Biochemist: An arginine on a strand of our target, a bacterial YokE-like PH domain-containing protein, meets both a strand and a loop of the starting minibinder.

The target is: MIPRSCKAYYYGGLPFKGTRRKGRLWVEGETLCFNVQEGKGGEKIDLRIPFSKMEKIFLTRDNYYGTDTTLFNLTFQDEDGESFTLRFAPVAIIPRRRIALQKRWFDYLASLISSGGNVSPLSTR

The starting binder is: MLMELEFDGNNYYLYYYDARTGRILWFIISKEQADYILDNPDMDEAELRAFIALLSDAKYEDDQ

Backbone model:
């Protein structure tokens, strides 16, 4: 049910430019967690998104860094009610494995959003 | 961007971005249709257009 912890690229929020970071994505309690250790690629990243703040999930396909890439995107509200979109791509050596991981994460997060109940009044894109 | 698959808690939406015409088509699709996209995220443009042709007539069109 819950996806296993996996390596994932983080492509930042919107608008996006040039800050892809490789880290770990996992679930802890009722929180989605993503972490990048401080190192060659920059400062430490530590993201913790409560399930209750998730609004929608979507898969995009576009050209990133010259490569046609599929990302799953999660929109959530912060404490002030502002919406942010985080973009991720699971990492796997075998392409079929990466597709399966992506679908598993998408489906899991979608199931959490559907159980949330209320539709946001700002359901625009 | 070529396409986007969205779930908003109630419905699955598919958006197709046609760069040649500048049009954005979008559809409300079933879970089964969304699963096909998730299983085949690397469809090329011809395959994606063939898939879109099978969905049904577009209910909503959005021009740019």
């Amino acid at each position: 049910m819950i996806p296993r912890s996996c390596k994932a690229y983080y492509y930042g929020g919107l608008p996006f430019k040039g800050t892809r970071r490789k880290g770990r994505l996992w679930v802890e309690g009722e929180t989605l967690c993503f972490n990048v250790q401080e190192g060659k690629g920059g400062e430490k990243i530590d993201l913790r998104i409560p399930f209750s703040k998730m609004e929608k999930i979507f898969l995009t396909r576009d050209n990133y860094y010259g490569t046609d890439t599929t990302l799953f995107n999660l929109t959530f509200q912060d404490e002030d009610g502002e919406s942010f979109t985080l973009r991720f791509a699971p990492v796997a050596i075998i392409p079929r494995r990466r597709i399966a991981l992506q679908k598993r994460w998408f489906d899991y997060l979608a199931s959490l959003i559907s159980s949330g109940g209320n539709v946001s009044p700002l359901s625009t894109r | 961007m070529l396409m986007e698959l969205e779930f908003d808690g109630n419905n699955y939406y598919l958006y197709y971005y046609d760069a040649r015409t500048g049009r954005i088509l979008w559809f409300i699709i079933s879970k089964e249709q969304a699963d096909y996209i998730l299983d085949n995220p690397d469809m090329d443009e011809a395959e994606l257009r063939a898939f879109i042709a099978l969905l049904s007539d577009a209910k909503y069109e959005d021009d740019q």

How do they fit together?

Structural biologist: That arginine is R61. The binder's first strand pairs with target I57, L59 and R61, while its first helix lies against target K103 and F106. All structures and binding effects here are computed predictions, not measurements.

Biochemist: What do the mutations D8->I and L38->F do?

Structural biologist: Together they are predicted to be very harmful. Binder loop residue D8 only grazes the target, while helix residue L38 rests against target K103 and F106. A ring might crowd that spot, but the variant has no reliable placement to inspect.

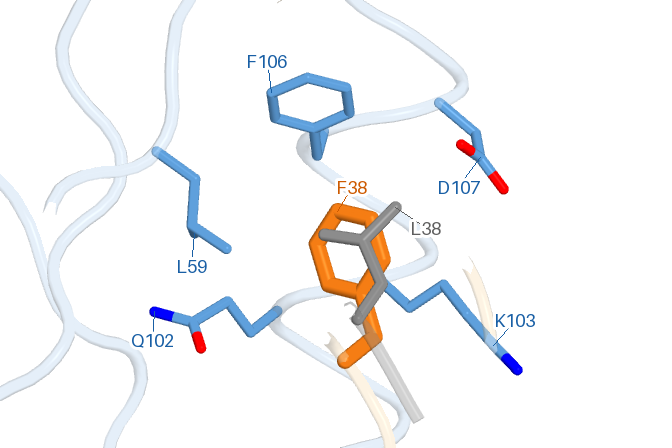
Binder L38->F near target K103 and F106, with the old side chain gray, the new one orange and target residues blue. The close-ups each come from a single predicted structure, whose polar contacts are dashed; only those that persist from model to model count as bonds in the text.

Biochemist: And M1->K with G9->N?

Structural biologist: This pair is predicted to be very harmful, leaving the binding mode uncertain. Binder M1 originally touches target T60 and D62, and loop residue G9 skims target I113 and S114. Either mutation could be responsible.

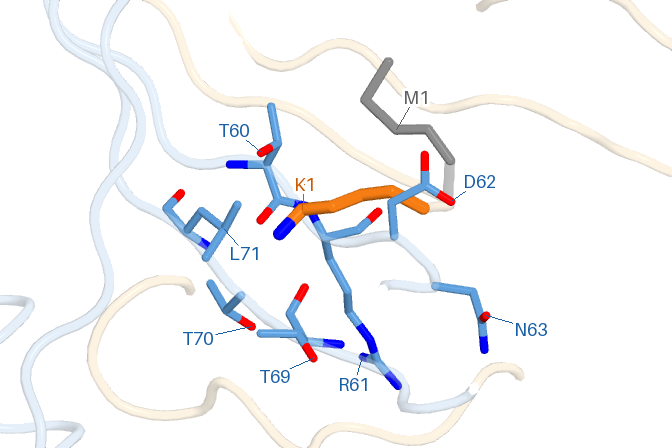
Binder M1->K, overlaid on the starting pose, near target T60, R61 and D62.

Biochemist: What about F7->I alone?

Structural biologist: It is predicted to be severely harmful. Binder F7 pairs its backbone with target I57 and reaches target A110 and S114. The variant docks unconvincingly, perhaps because isoleucine cannot cover those small helix residues as a ring does.

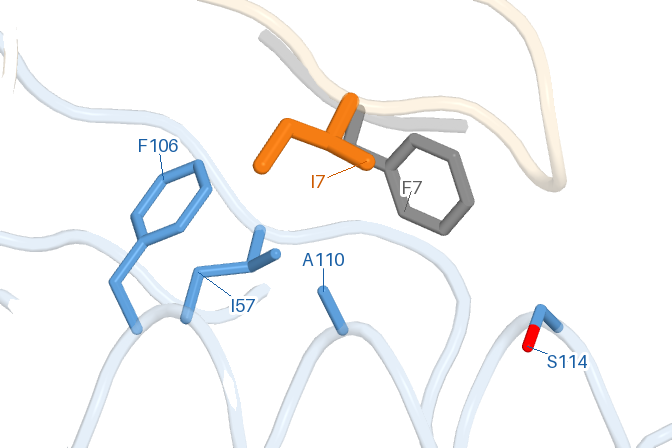
Binder F7->I, overlaid on the starting pose, near target I57, A110 and S114.

Biochemist: And G9->Y?

Structural biologist: That is predicted to be very harmful, with no dependable pose. Both variants replacing this glycine fare badly, suggesting that the loop beside target I113 and S114 needs its smallness or flexibility.

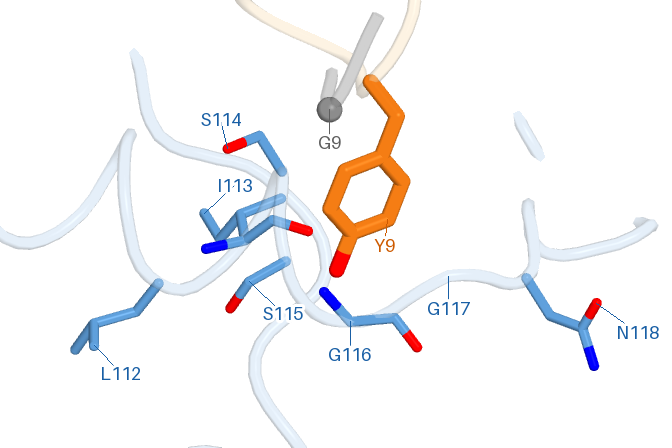
Binder G9->Y, overlaid on the starting pose, near target I113 and S114.

Biochemist: How do L2->Y and L38->R fare?

Structural biologist: They are predicted to be strongly harmful. Binder L2 originally lies along target R61. Arginine at binder position 38 might repel target K103, though the new contacts are unresolved.

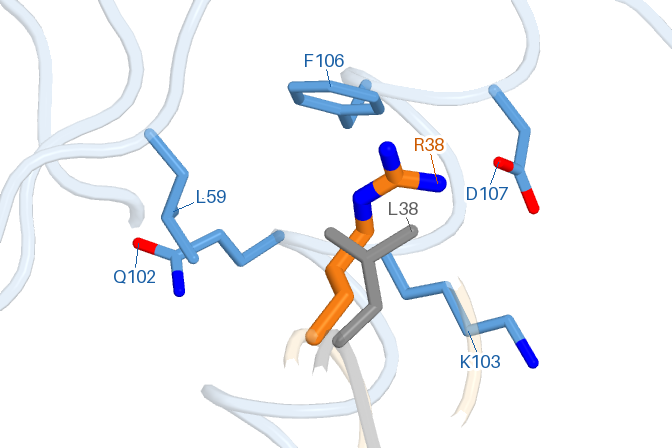
Binder L38->R, overlaid on the starting pose, near target K103 and F106.

Biochemist: What of L2->A, L38->M and P41->K?

Structural biologist: The trio is predicted to be very harmful and cannot be placed reliably. Binder loop residue P41 originally nestles against target T70 and I99. Every variant replacing binder L38 suffers, but none changes it alone.

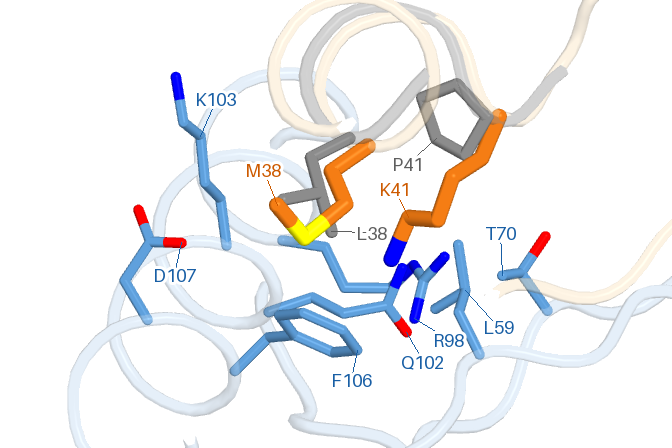
Binder P41->K and L38->M, overlaid on the starting pose, near target T70, K103 and F106.

Biochemist: And L5->E with E6->Q?

Structural biologist: These are predicted to be very harmful, again without a trustworthy pose. On the binder's strand, L5 meets target F106, and E6 meets target K56 and F58. Burying a charge against that F106 is a plausible cost.

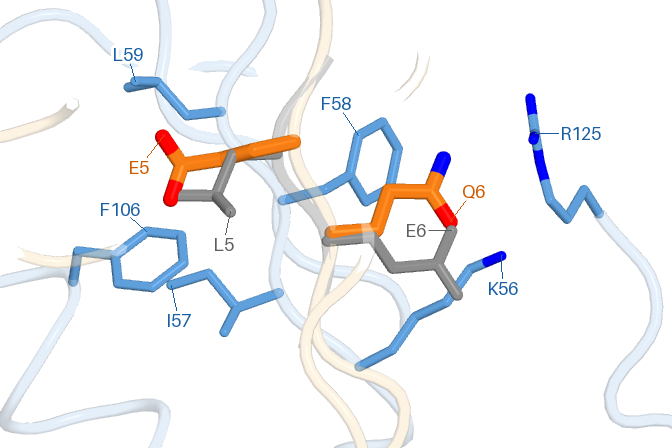
Binder L5->E and E6->Q, overlaid on the starting pose, near target K56, F58 and F106.

Biochemist: What about M1->K with L5->V?

Structural biologist: This round is predicted to be very harmful, so the starting design remains the current lead. Valine may fall short of target F106, or lysine may disturb packing at target T60 and D62; the geometry is too uncertain to tell.

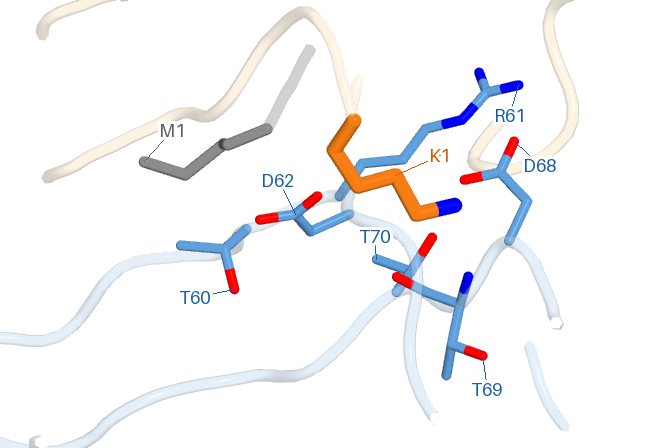
Binder M1->K, overlaid on the starting pose, near target T60 and D62.

Biochemist: And M3->W with E4->A?

Structural biologist: They are predicted to be very helpful, and this variant becomes the current lead. Binder W3 keeps methionine's backbone bond to target R61 and adds packing against target L59 and R61. Binder A4 retains target T60 but loses F58. Binder M1's packing and P41's bond to target R61 also go. The broad indole plausibly drives the gain, though neither mutation is isolated.

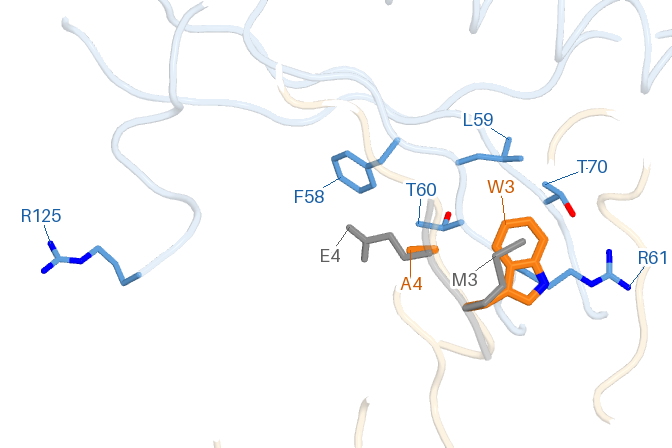
Binder M3->W and E4->A near target F58, L59, T60 and R61.

Biochemist: From there, what do E6->A and D8->W do?

Structural biologist: They are predicted to be harmful and are dropped. Binder W8 reaches target V119 and P121, but A6 gives up a salt bridge to target K56 and most contact with target F58. Those losses may outweigh the new contacts.

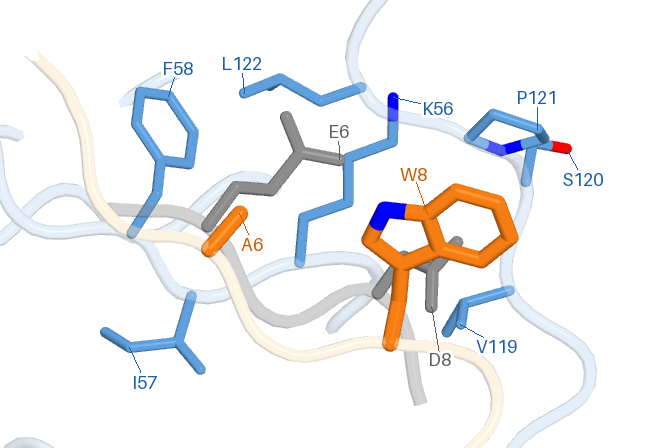
Binder D8->W and E6->A near target K56, F58, V119 and P121.

Biochemist: How about L2->Y, A4->V and L5->M?

Structural biologist: The set is predicted to be harmless, leaving the current lead unchanged. Binder Y2 trades target R61 and D68 for D62, and binder V4 adds target F58. Binder M5 preserves leucine's contacts with target L59 and F106, so a flexible hydrophobic substitute seems tolerable.

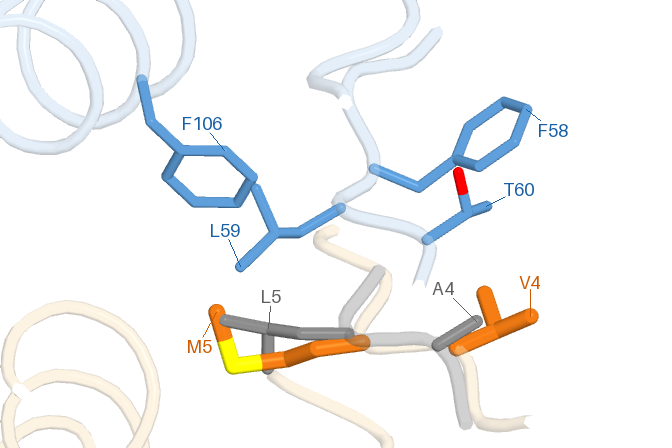
Binder L5->M and A4->V near target F58, L59, T60 and F106.

Biochemist: And D39->E?

Structural biologist: It is predicted to be neutral and is not kept. This binder helix residue still touches target K103, but the salt bridge passes to binder D35, perhaps an even exchange.

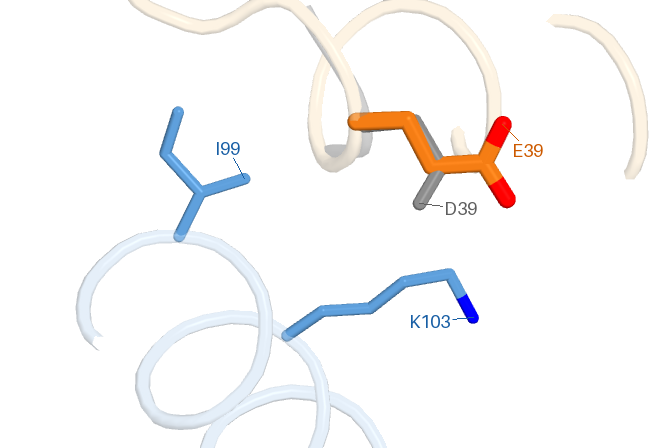
Binder D39->E near target I99 and K103.

Biochemist: What does L2->K do?

Structural biologist: It is predicted to be harmless, with no gain, so the current lead stands. Lysine forms a salt bridge with target D62, replacing leucine's contacts with target R61 and D68. Extra salt bridges elsewhere bring no net benefit.

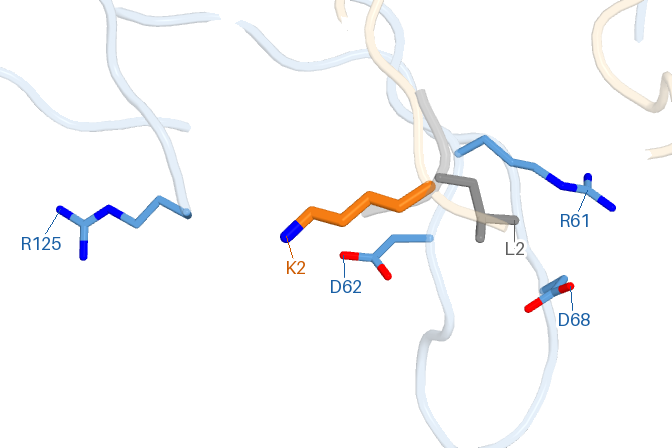
Binder L2->K near target R61, D62, D68 and R125.

Biochemist: And L2->K with N11->R and Y13->R?

Structural biologist: This combination is predicted to be helpful, and all three enter the current lead. Binder K2 again pairs with target D62. Since it is neutral alone, the arginines seem to matter. Yet neither binder R11, in a loop, nor R13, on the second strand, steadily touches the target, so contacts don't explain the gain.

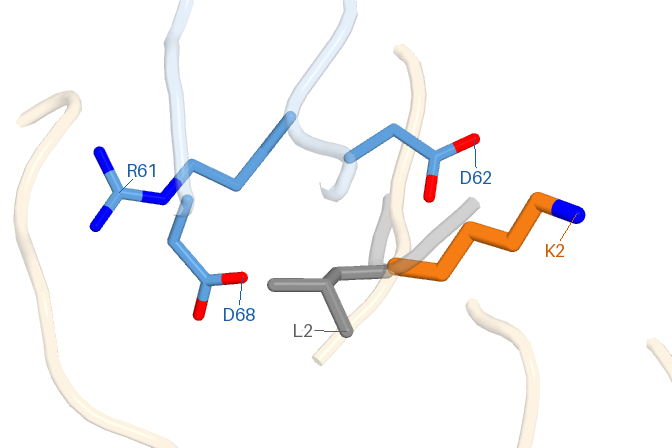
Binder L2->K near target R61, D62 and D68.

Biochemist: What about D42->L?

Structural biologist: It is predicted to be helpful and joins the current lead. This binder loop position exchanges salt bridges with target R61 and R98 for packing against target R61 and T69. Binder M1 and K2 gain backbone bonds to target D62 and R61, respectively. Exposed salt bridges may be worth less here than nonpolar contact and fuller strand pairing.

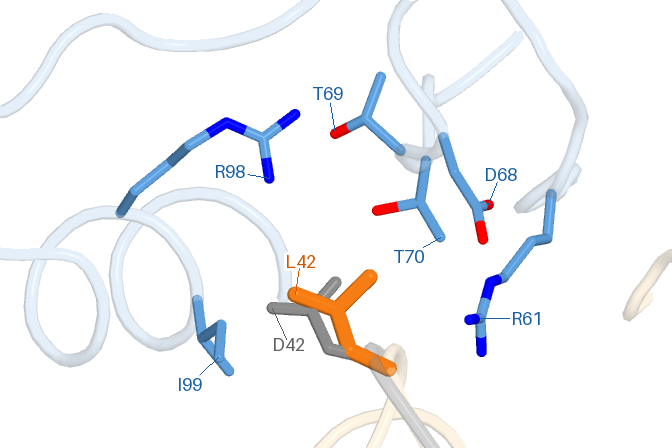
Binder D42->L near target R61, T69 and R98.

Biochemist: And P41->W?

Structural biologist: That is predicted to be very harmful and is discarded. Tryptophan keeps proline's contacts with target R61 and I99 and adds target L59, T60 and T70. However, the binder shifts, and its K2 loses a salt bridge to target D68. The bulky ring may pry the interface out of position.

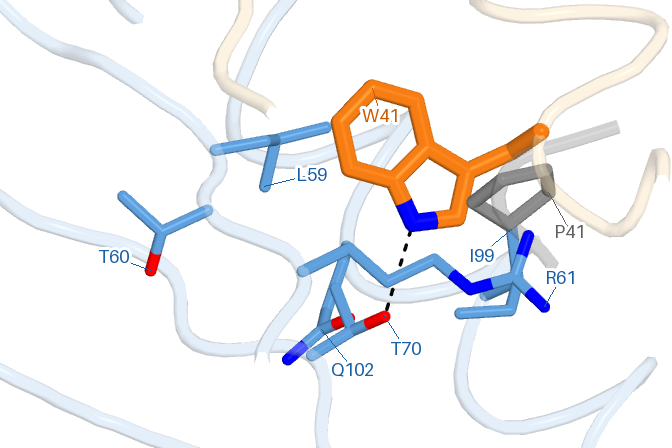
Binder P41->W near target L59, R61, T70 and I99.

Biochemist: How do W3->M, E6->I and L42->D fare?

Structural biologist: They are predicted to be very harmful and are not kept. Binder position 3 loses target L59 and T70, position 6 loses its salt bridge to target K56, and position 42 now only brushes target R61. Each loss fits earlier rounds, but their shares are unknown.

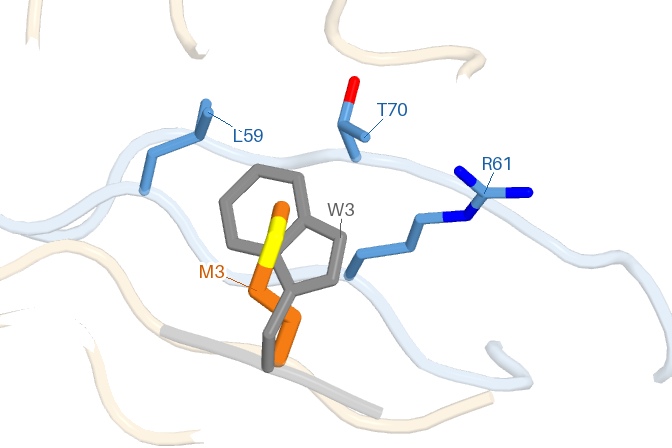
Binder W3->M near target L59, R61 and T70.

Biochemist: Which design comes out best overall?

Structural biologist: The one carrying L2->K, M3->W, E4->A, N11->R, Y13->R and D42->L. It is predicted to bind far better than the start, with a confidently modelled interface.

Its sequence is: MKWALEFDGNRYRLYYYDARTGRILWFIISKEQADYILDNPLMDEAELRAFIALLSDAKYEDDQ

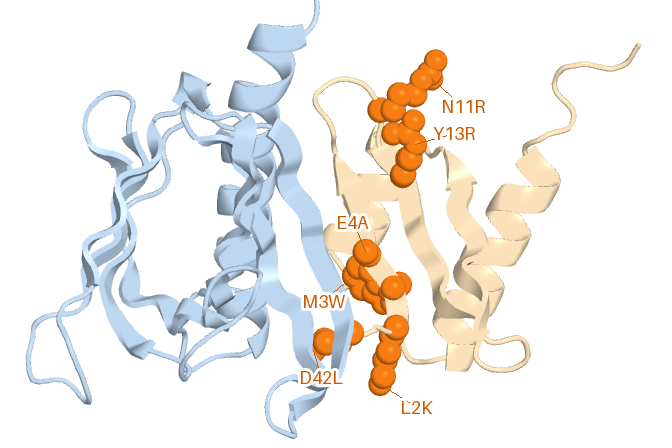
The final complex, with the target pale blue, the binder pale orange and side chains differing from the start as orange spheres.

Biochemist: So what does this target want from a binder?

Structural biologist: The predictions favor a strand paired along target I57 to R61, with a broad aromatic at binder position 3, leucine or methionine at 5 against target F106, glutamate at 6 beside target K56, and phenylalanine at 7. They also favor proline at binder 41 and leucine at 42 around target R61, and probably leucine at 38 and an acid at 39 by target K103. Binder position 2 is fairly tolerant, and arginines at 11 and 13 may help indirectly. They disfavor bulk at binder 9 or 41, losing the ring at 7 and, less certainly, a charged or shorter side chain at 5 or lysine at 1.